A phenylalanine on one of the target's strands, with helices alongside it, is the landmark of this binding site. The target is a bacterial RelE/ParE family toxin from a type II toxin-antitoxin system, and the binder is a 125-residue nanobody. All structures and binding effects here are computed, not measured, and may be mistaken.

Target sequence: MPKLEFTNAALRDYKKLASAMIDRINRSIDGLETNPLPPGHRKFTAEETLYRVRVGDYRIIYDYHDGSDTLTVTRIRHRREVYR

Starting nanobody: QVQLVESGGGSVQAGGSLRLSCAASGSTSRIKAIGWFRQAPGKEREGVAALLIIFEKTYYADSVKGRFTVSLDNAKNTVYLQMNSLKPEDTALYYCAAALSFYFTWDKPGDYNYWGQGTQVTVSA

In silico complex, binder last:
């Protein structure tokens, strides 16, 4: 199981989450600790270590290298902001 | 494996203050939240306050809002409960508990994986 880390940007994104989304985001983050590459994950860019998972209208964007003991959540963004 | 040890309990007059400590040891990197619970004789254990550590999100029972504050000292792996303006009805055995999930109901004892032994707080009129 990787150690979960969060960038300052991800922590700021978390504070902006709608109250209704907090429980769902927390559940998804718990899931990434257990399985860093869950069903429905996608590579975010051409970079091989940057991934995303979908939670409603939000995306959790994270950096993970196979065999690493660290998973770093870099952003938690609304889907309309992800491709900017 | 996680161990939790409470300290800082004692007797105080109404209106006084106490600071409880919850020191964690063992596999502390797995702890996502610390909750404070209390139980008075003949009553059910109730949630008092909690801290979701990484996100610095705090929770308080309505009965303690504005009087109690939870905080963290990362260097010491210790969570504090600062209790101000204490009332006789705050008299109870206080427990800290650790949750290993980000998803939890903050005042539900069953969502916590590890528990301390408790520290007594007594508030006299």
């Amino acid at each position: 199981m990787p150690k979960l880390e969060f960038t300052n940007a991800a922590l700021r994104d978390y504070k902006k989450l709608a109250s209704a989304m907090i429980d769902r985001i927390n559940r998804s983050i718990d899931g990434l600790e257990t399985n860093p590459l869950p069903p429905g994950h996608r590579k975010f860019t051409a970079e091989e270590t940057l991934y995303r998972v979908r939670v409603g209208d939000y995306r959790i964007i994270y950096d993970y290298h196979d065999g690493s003991d660290t998973l770093t959540v870099t952003r938690i963004r609304h889907r309309r902001e992800v491709y900017r | 494996q996680v161990q939790l040890v409470e300290s800082g309990g004692g007797s105080v007059q109404a209106g006084g203050s106490l600071r409880l400590s919850c020191a964690a040891s063992g596999s502390t990197s797995r702890i996502k939240a610390i909750g404070w619970f209390r139980q008075a004789p003949g009553k059910e254990r109730e949630g008092v306050a909690a801290l979701l550590i990484i996100f610095e999100k705090t929770y308080y029972a309505d009965s303690v809002k504005g009087r109690f504050t939870v905080s963290l000292d990362n260097a010491k792996n210790t969570v504090y409960l600062q209790m101000n303006s204490l009332k006789p009805e705050d008299t109870a055995l206080y427990y800290c508990a650790a949750a290993l999930s980000f998803y939890f109901t903050w005042d539900k004892p069953g969502d916590y994986n590890y528990w301390g032994q408790g520290t007594q707080v007594t508030v006299s009129a």

Numbering runs sequentially along each chain and follows no antibody scheme. Each mutation is made in the template, meaning the best nanobody so far.

## Mutant 1: Phe102Met

Problem: Would you expect Phe102Met, in the CDR3 loop, to destabilise the complex?

Solution: Yes, it is likely to be greatly destabilised. Phe102 rests against target Leu4, Phe6, Asn26, Ile29 and Asp30, and its backbone hydrogen-bonds to Asn26 and Asp30. The mutant cannot be placed reliably, but a flexible methionine may be a poor substitute for a broad ring.

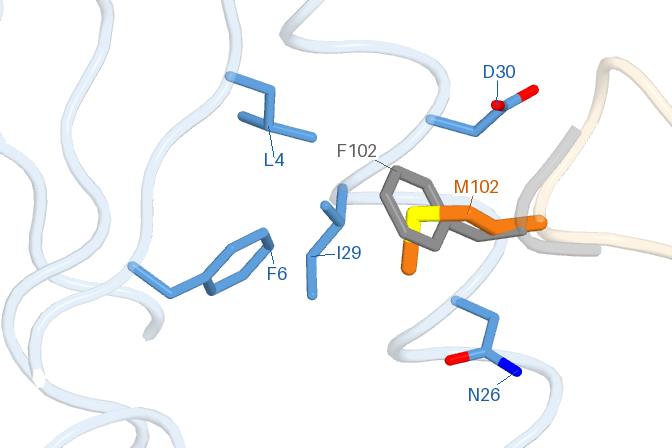
Phe102Met, with the old side chain in gray, the new one in orange and target Leu4, Phe6, Asn26, Ile29 and Asp30 in blue. The close-ups each come from a single predicted structure, whose polar contacts are dashed; the description keeps to bonds found in a majority of the models.

## Mutant 2: Tyr103Lys

Problem: If Tyr103Lys in CDR3 were the only difference from the template, would binding remain the same?

Solution: No, it is predicted to fall sharply. Tyr103 lies along the target's helical Asp23, Asn26 and Arg27, hydrogen-bonding to Arg27 and, through its backbone, to Asp30. No dependable binding arrangement emerges with lysine, which removes the ring and might bring a positive charge close to Arg27.

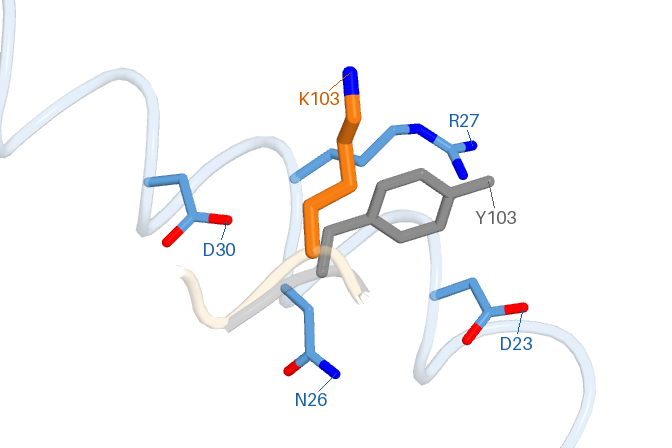
Tyr103Lys with target Asp23, Asn26, Arg27 and Asp30.

## Mutant 3: Tyr103Arg

Problem: Does Tyr103Arg leave binding intact?

Solution: No, predicted binding is severely impaired. Arginine could in principle pair with target Asp23 or Asp30, but the model is too uncertain to assign contacts. As with lysine, a long cationic chain seems unable to replace tyrosine against this helix.

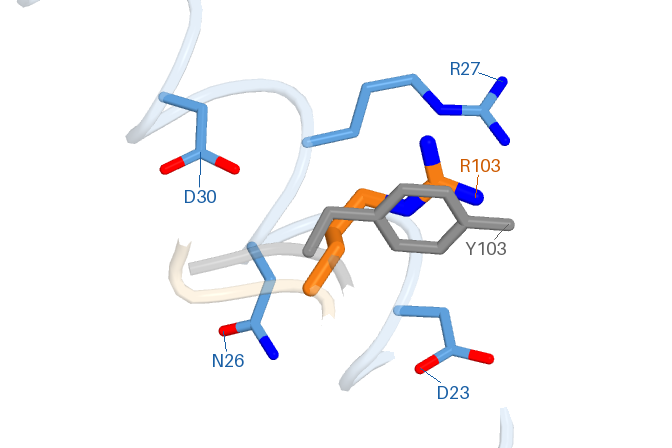
Tyr103Arg with target Asp23, Asn26, Arg27 and Asp30.

## Mutant 4: Lys32Asn

Problem: Would you expect Lys32Asn, in CDR1, to destabilise the complex?

Solution: Yes, a large loss of stability is predicted. Lys32 forms a salt bridge with target Glu33, which the shorter, neutral asparagine cannot reproduce. That is a plausible cause, although the mutant yields no trustworthy structure of the complex.

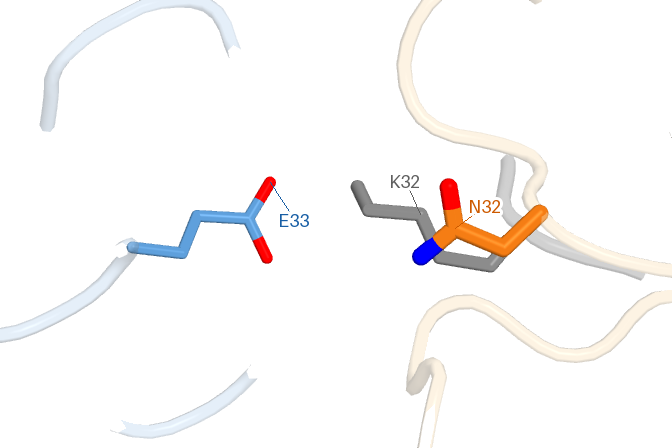
Lys32Asn with target Glu33.

## Mutant 5: Thr105Ser

Problem: If Thr105Ser in CDR3 were the only change, would binding remain the same?

Solution: No, it is predicted to increase, and Ser105 joins the template. Neither residue keeps a consistent contact with the target, so contacts do not explain why removing a methyl group helps.

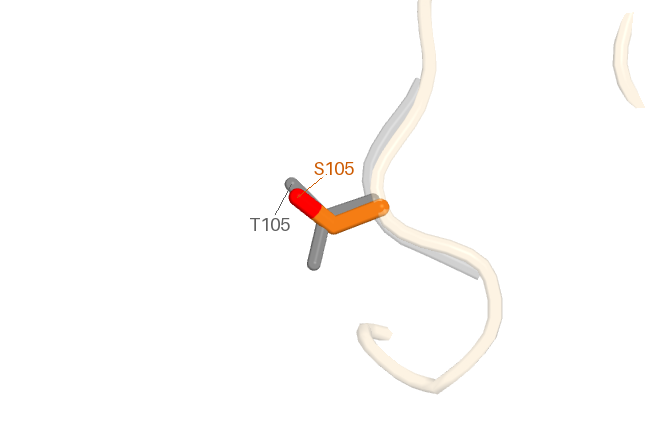
Thr105Ser, with no target residue near enough to be drawn.

## Mutant 6: Phe55Ile

Problem: Does Phe55Ile, in CDR2, leave binding intact?

Solution: No, it is expected to impair binding heavily. Phe55 sits against a hydrophobic patch formed by target Phe6, Leu11 and Tyr14. With isoleucine, the nanobody's placement becomes uncertain. A smaller, branched side chain may fit these aromatic neighbours less well than a flat ring.

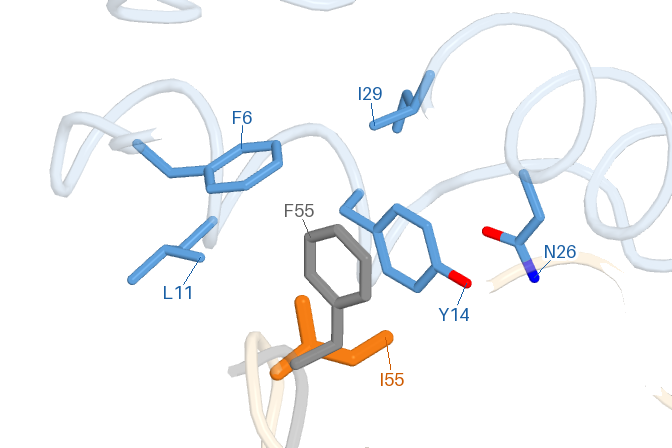
Phe55Ile, laid onto the earlier design's pose, with target Phe6, Leu11, Tyr14, Asn26 and Ile29.

## Mutant 7: Leu52Val

Problem: Would you expect Leu52Val, in CDR2, to destabilise the complex?

Solution: Yes, the complex is likely much less stable. Leu52 only grazes target Tyr14 and Asn26, yet the mutant finds no convincing way to sit on the target. Such faint contacts do not explain the loss, though leucine might support the surrounding loops.

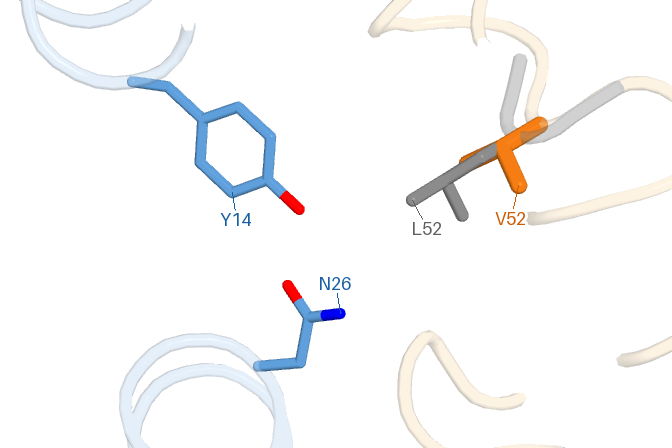
Leu52Val with target Tyr14 and Asn26.

## Mutant 8: Lys57Arg

Problem: If Lys57Arg in CDR2 were the only difference from the template, would binding stay the same?

Solution: No, predicted binding increases, and Arg57 is carried forward. Lysine just brushes target Ile22, whereas arginine settles against both Ile22 and Tyr14. The charge is unchanged, so the gain may reflect a side chain that sits more comfortably than lysine on this largely nonpolar surface.

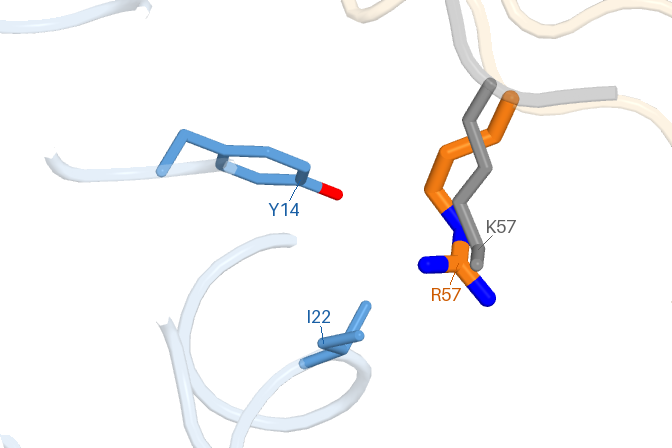
Lys57Arg with target Tyr14 and Ile22.

## Mutant 9: Ser101Arg

Problem: Does Ser101Arg, in CDR3, leave binding intact?

Solution: Yes, and it is predicted to improve it, so Arg101 enters the template. Serine scarcely reaches target Asp30, while the longer arginine lies against it. A positive charge near this acidic residue may also help, although no salt bridge is modelled.

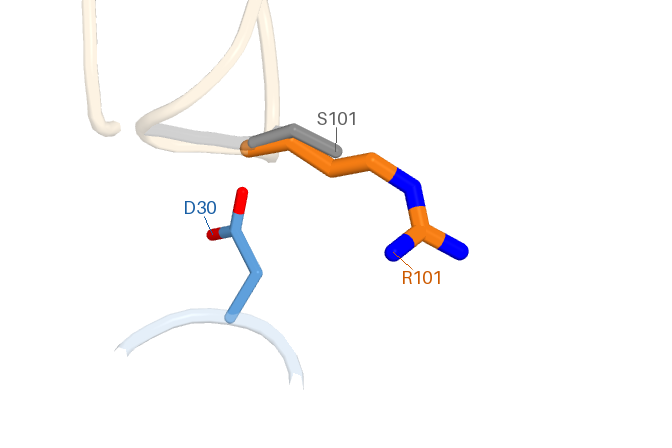
Ser101Arg with target Asp30.

## Mutant 10: Phe102Met

Problem: Would you expect Phe102Met to destabilise the complex now that the template carries Arg57, Arg101 and Ser105?

Solution: Yes, the predicted loss is again large. Methionine keeps the backbone hydrogen bonds and the packing with target Asn26 and Ile29, but loses the packing with Leu4, Phe6 and Asp30. Binder Arg57 also leaves target Tyr14, and a new hydrogen bond from binder Arg30 to the backbone of target Met1 does not compensate. The ring's reach to the strand residues Leu4 and Phe6 appears to matter.

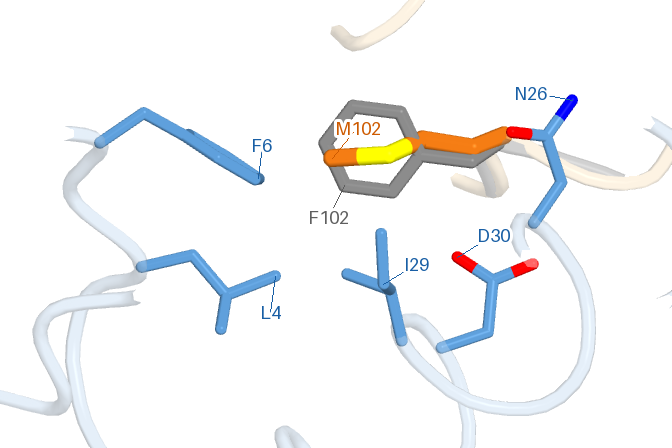
Phe102Met with target Leu4, Phe6, Asn26, Ile29 and Asp30.

## Mutant 11: Tyr103Ile

Problem: If Tyr103Ile were the only change, would binding remain the same?

Solution: No, it is computed to drop steeply. Isoleucine still meets target Asp23, Asn26 and Arg27 and keeps the backbone bond to Asp30, but the hydrogen bond to Arg27 disappears. Together with the lysine and arginine mutants, this suggests a need for tyrosine's hydroxyl, its ring or both.

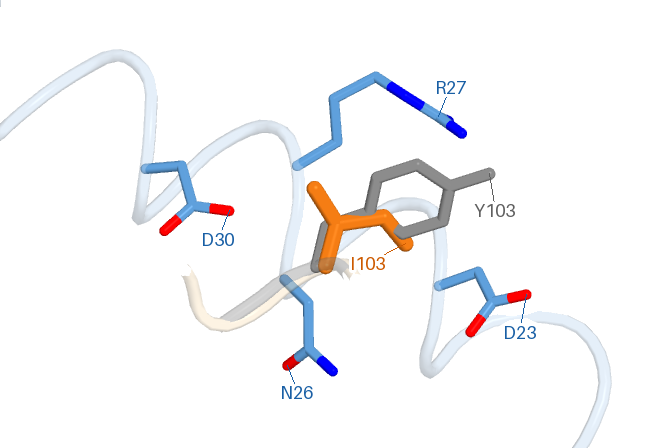
Tyr103Ile with target Asp23, Asn26, Arg27 and Asp30.

## Mutant 12: Arg57Leu

Problem: Does Arg57Leu leave binding intact?

Solution: Yes, predicted binding is essentially untouched, and the template keeps Arg57. Leucine stays against target Ile22 but gives up Tyr14. Neither that contact nor a positive charge seems essential here.

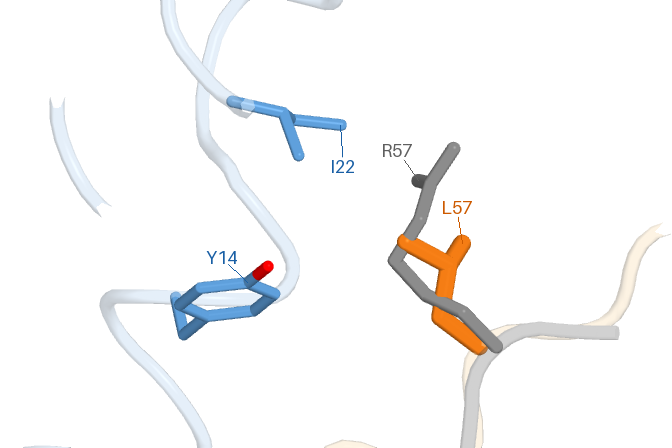
Arg57Leu with target Tyr14 and Ile22.

## Mutant 13: Phe102Ile

Problem: Would you expect Phe102Ile to destabilise the complex?

Solution: Yes, it is likely to be strongly destabilised. Isoleucine packs only with target Asn26 and Ile29, and its backbone keeps the hydrogen bond to Asp30 but loses the one to Asn26. Like methionine, it misses Leu4 and Phe6, suggesting that hydrophobicity without the ring's size and shape is insufficient.

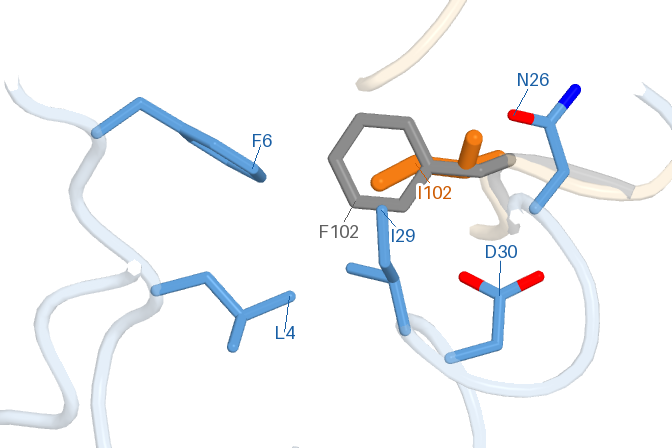
Phe102Ile with target Leu4, Phe6, Asn26, Ile29 and Asp30.

## Mutant 14: Phe55Val

Problem: If Phe55Val were the only difference from the template, would binding remain the same?

Solution: No, it is predicted to decrease. Valine still contacts target Phe6, Leu11 and Tyr14, but packing is lost between binder Arg57 and target Tyr14, and between binder Phe102 and target Asp30. The smaller side chain may cover the patch less fully and shift its neighbours.

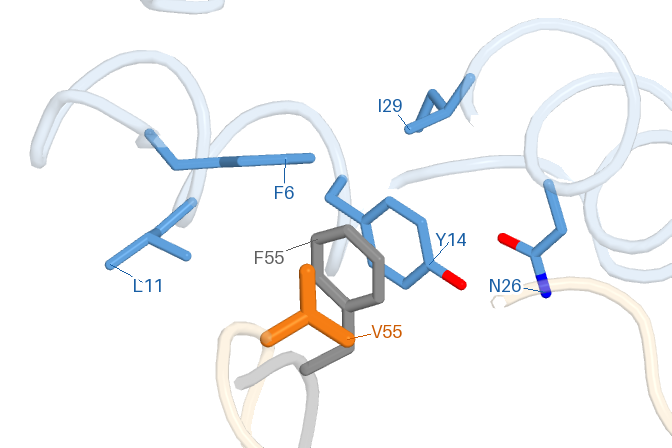
Phe55Val with target Phe6, Leu11, Tyr14, Asn26 and Ile29.

## Mutant 15: Phe102Arg

Problem: Does Phe102Arg leave binding intact?

Solution: No, it impairs predicted binding, though less than methionine or isoleucine does. Arginine retains the contacts with target Asn26, Ile29 and Asp30 and adds salt bridges to Asp30 and Glu33, but loses Leu4 and Phe6. Binder Arg57 and Arg101 also lose their packing with target Tyr14 and Asp30, respectively. The salt bridges seem to repay only part of the cost of removing the ring.

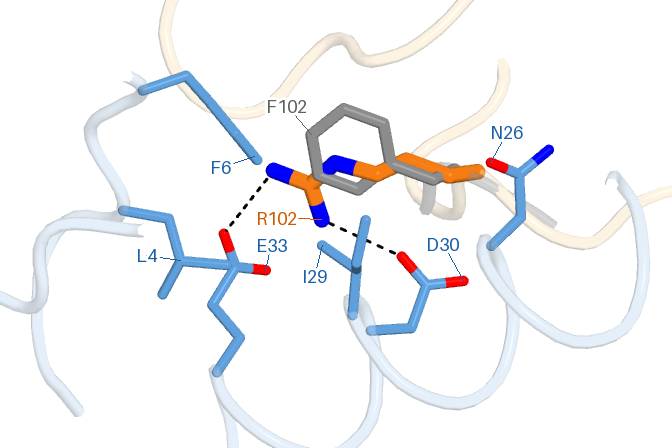
Phe102Arg with target Leu4, Phe6, Asn26, Ile29, Asp30 and Glu33.

## Mutant 16: Arg57Val

Problem: Would you expect Arg57Val to destabilise the complex?

Solution: No, stability likely stays about the same, and Arg57 remains in the template. Valine loses target Ile22 and only skims Tyr14. Since this costs so little, arginine's packing does not by itself explain its earlier advantage over lysine.

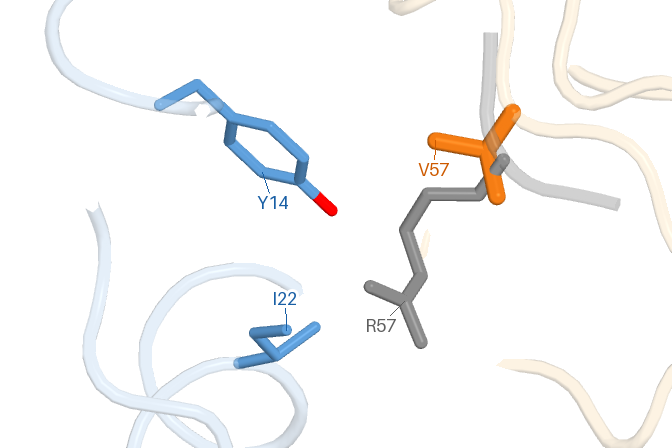
Arg57Val with target Tyr14 and Ile22.

## Mutant 17: Phe55Tyr

Problem: If Phe55Tyr were the only change, would binding remain the same?

Solution: No, a large decrease is predicted. Tyrosine keeps the contacts with target Phe6, Leu11 and Tyr14, while binder Arg57 loses Tyr14. Arg57Leu tolerates that same loss, so it is an unlikely explanation. The added hydroxyl may instead be costly to fit into a hydrophobic patch.

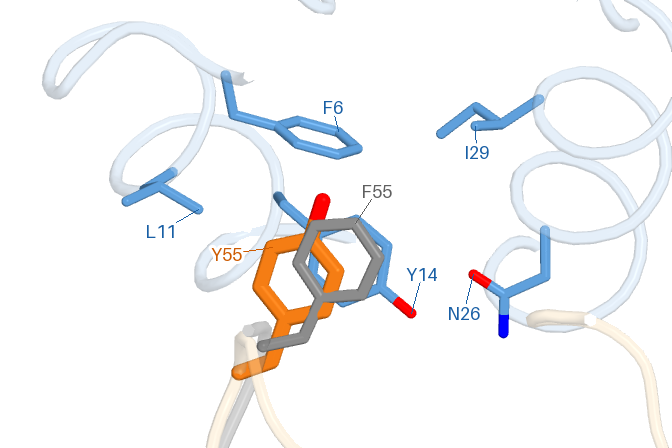
Phe55Tyr with target Phe6, Leu11, Tyr14, Asn26 and Ile29.

## The resulting nanobody

The best design combines Lys57Arg, Ser101Arg and Thr105Ser. It is predicted to bind far better than the starting nanobody, with moderate confidence in the modelled interface.

Final sequence: QVQLVESGGGSVQAGGSLRLSCAASGSTSRIKAIGWFRQAPGKEREGVAALLIIFERTYYADSVKGRFTVSLDNAKNTVYLQMNSLKPEDTALYYCAAALRFYFSWDKPGDYNYWGQGTQVTVSA

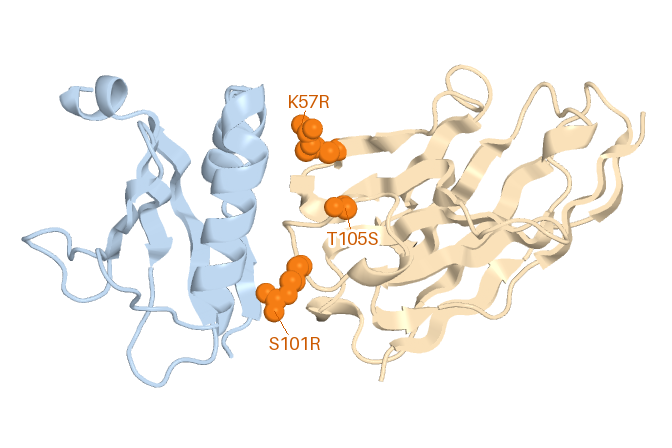
The whole final complex, with the target in pale blue, the binder in pale orange and the side chains that differ from the start as orange spheres.

## What does this target want from a binder?

The predictions favor an aromatic core. Binder Phe55 covers target Phe6, Leu11 and Tyr14, with binder Ile54 also against Phe6. Binder Phe102 spans from the target's strand residues Leu4 and Phe6 to its helical Asn26, Ile29 and Asp30, and binder Tyr103 lies along that helix, hydrogen-bonding to Arg27.

Around this core, they favor a binder with Lys32 paired to target Glu33 and Arg101 beside target Asp30. Binder Leu52 and Ser105 are also preferred, for reasons the contacts leave open. Position 57 is more permissive: arginine does better than lysine, and leucine or valine serves about as well as arginine.

The predictions argue against shortening the binder's Lys32 or Leu52, adding a hydroxyl to Phe55, or trading a core ring for an aliphatic or positively charged side chain, even one that makes new salt bridges.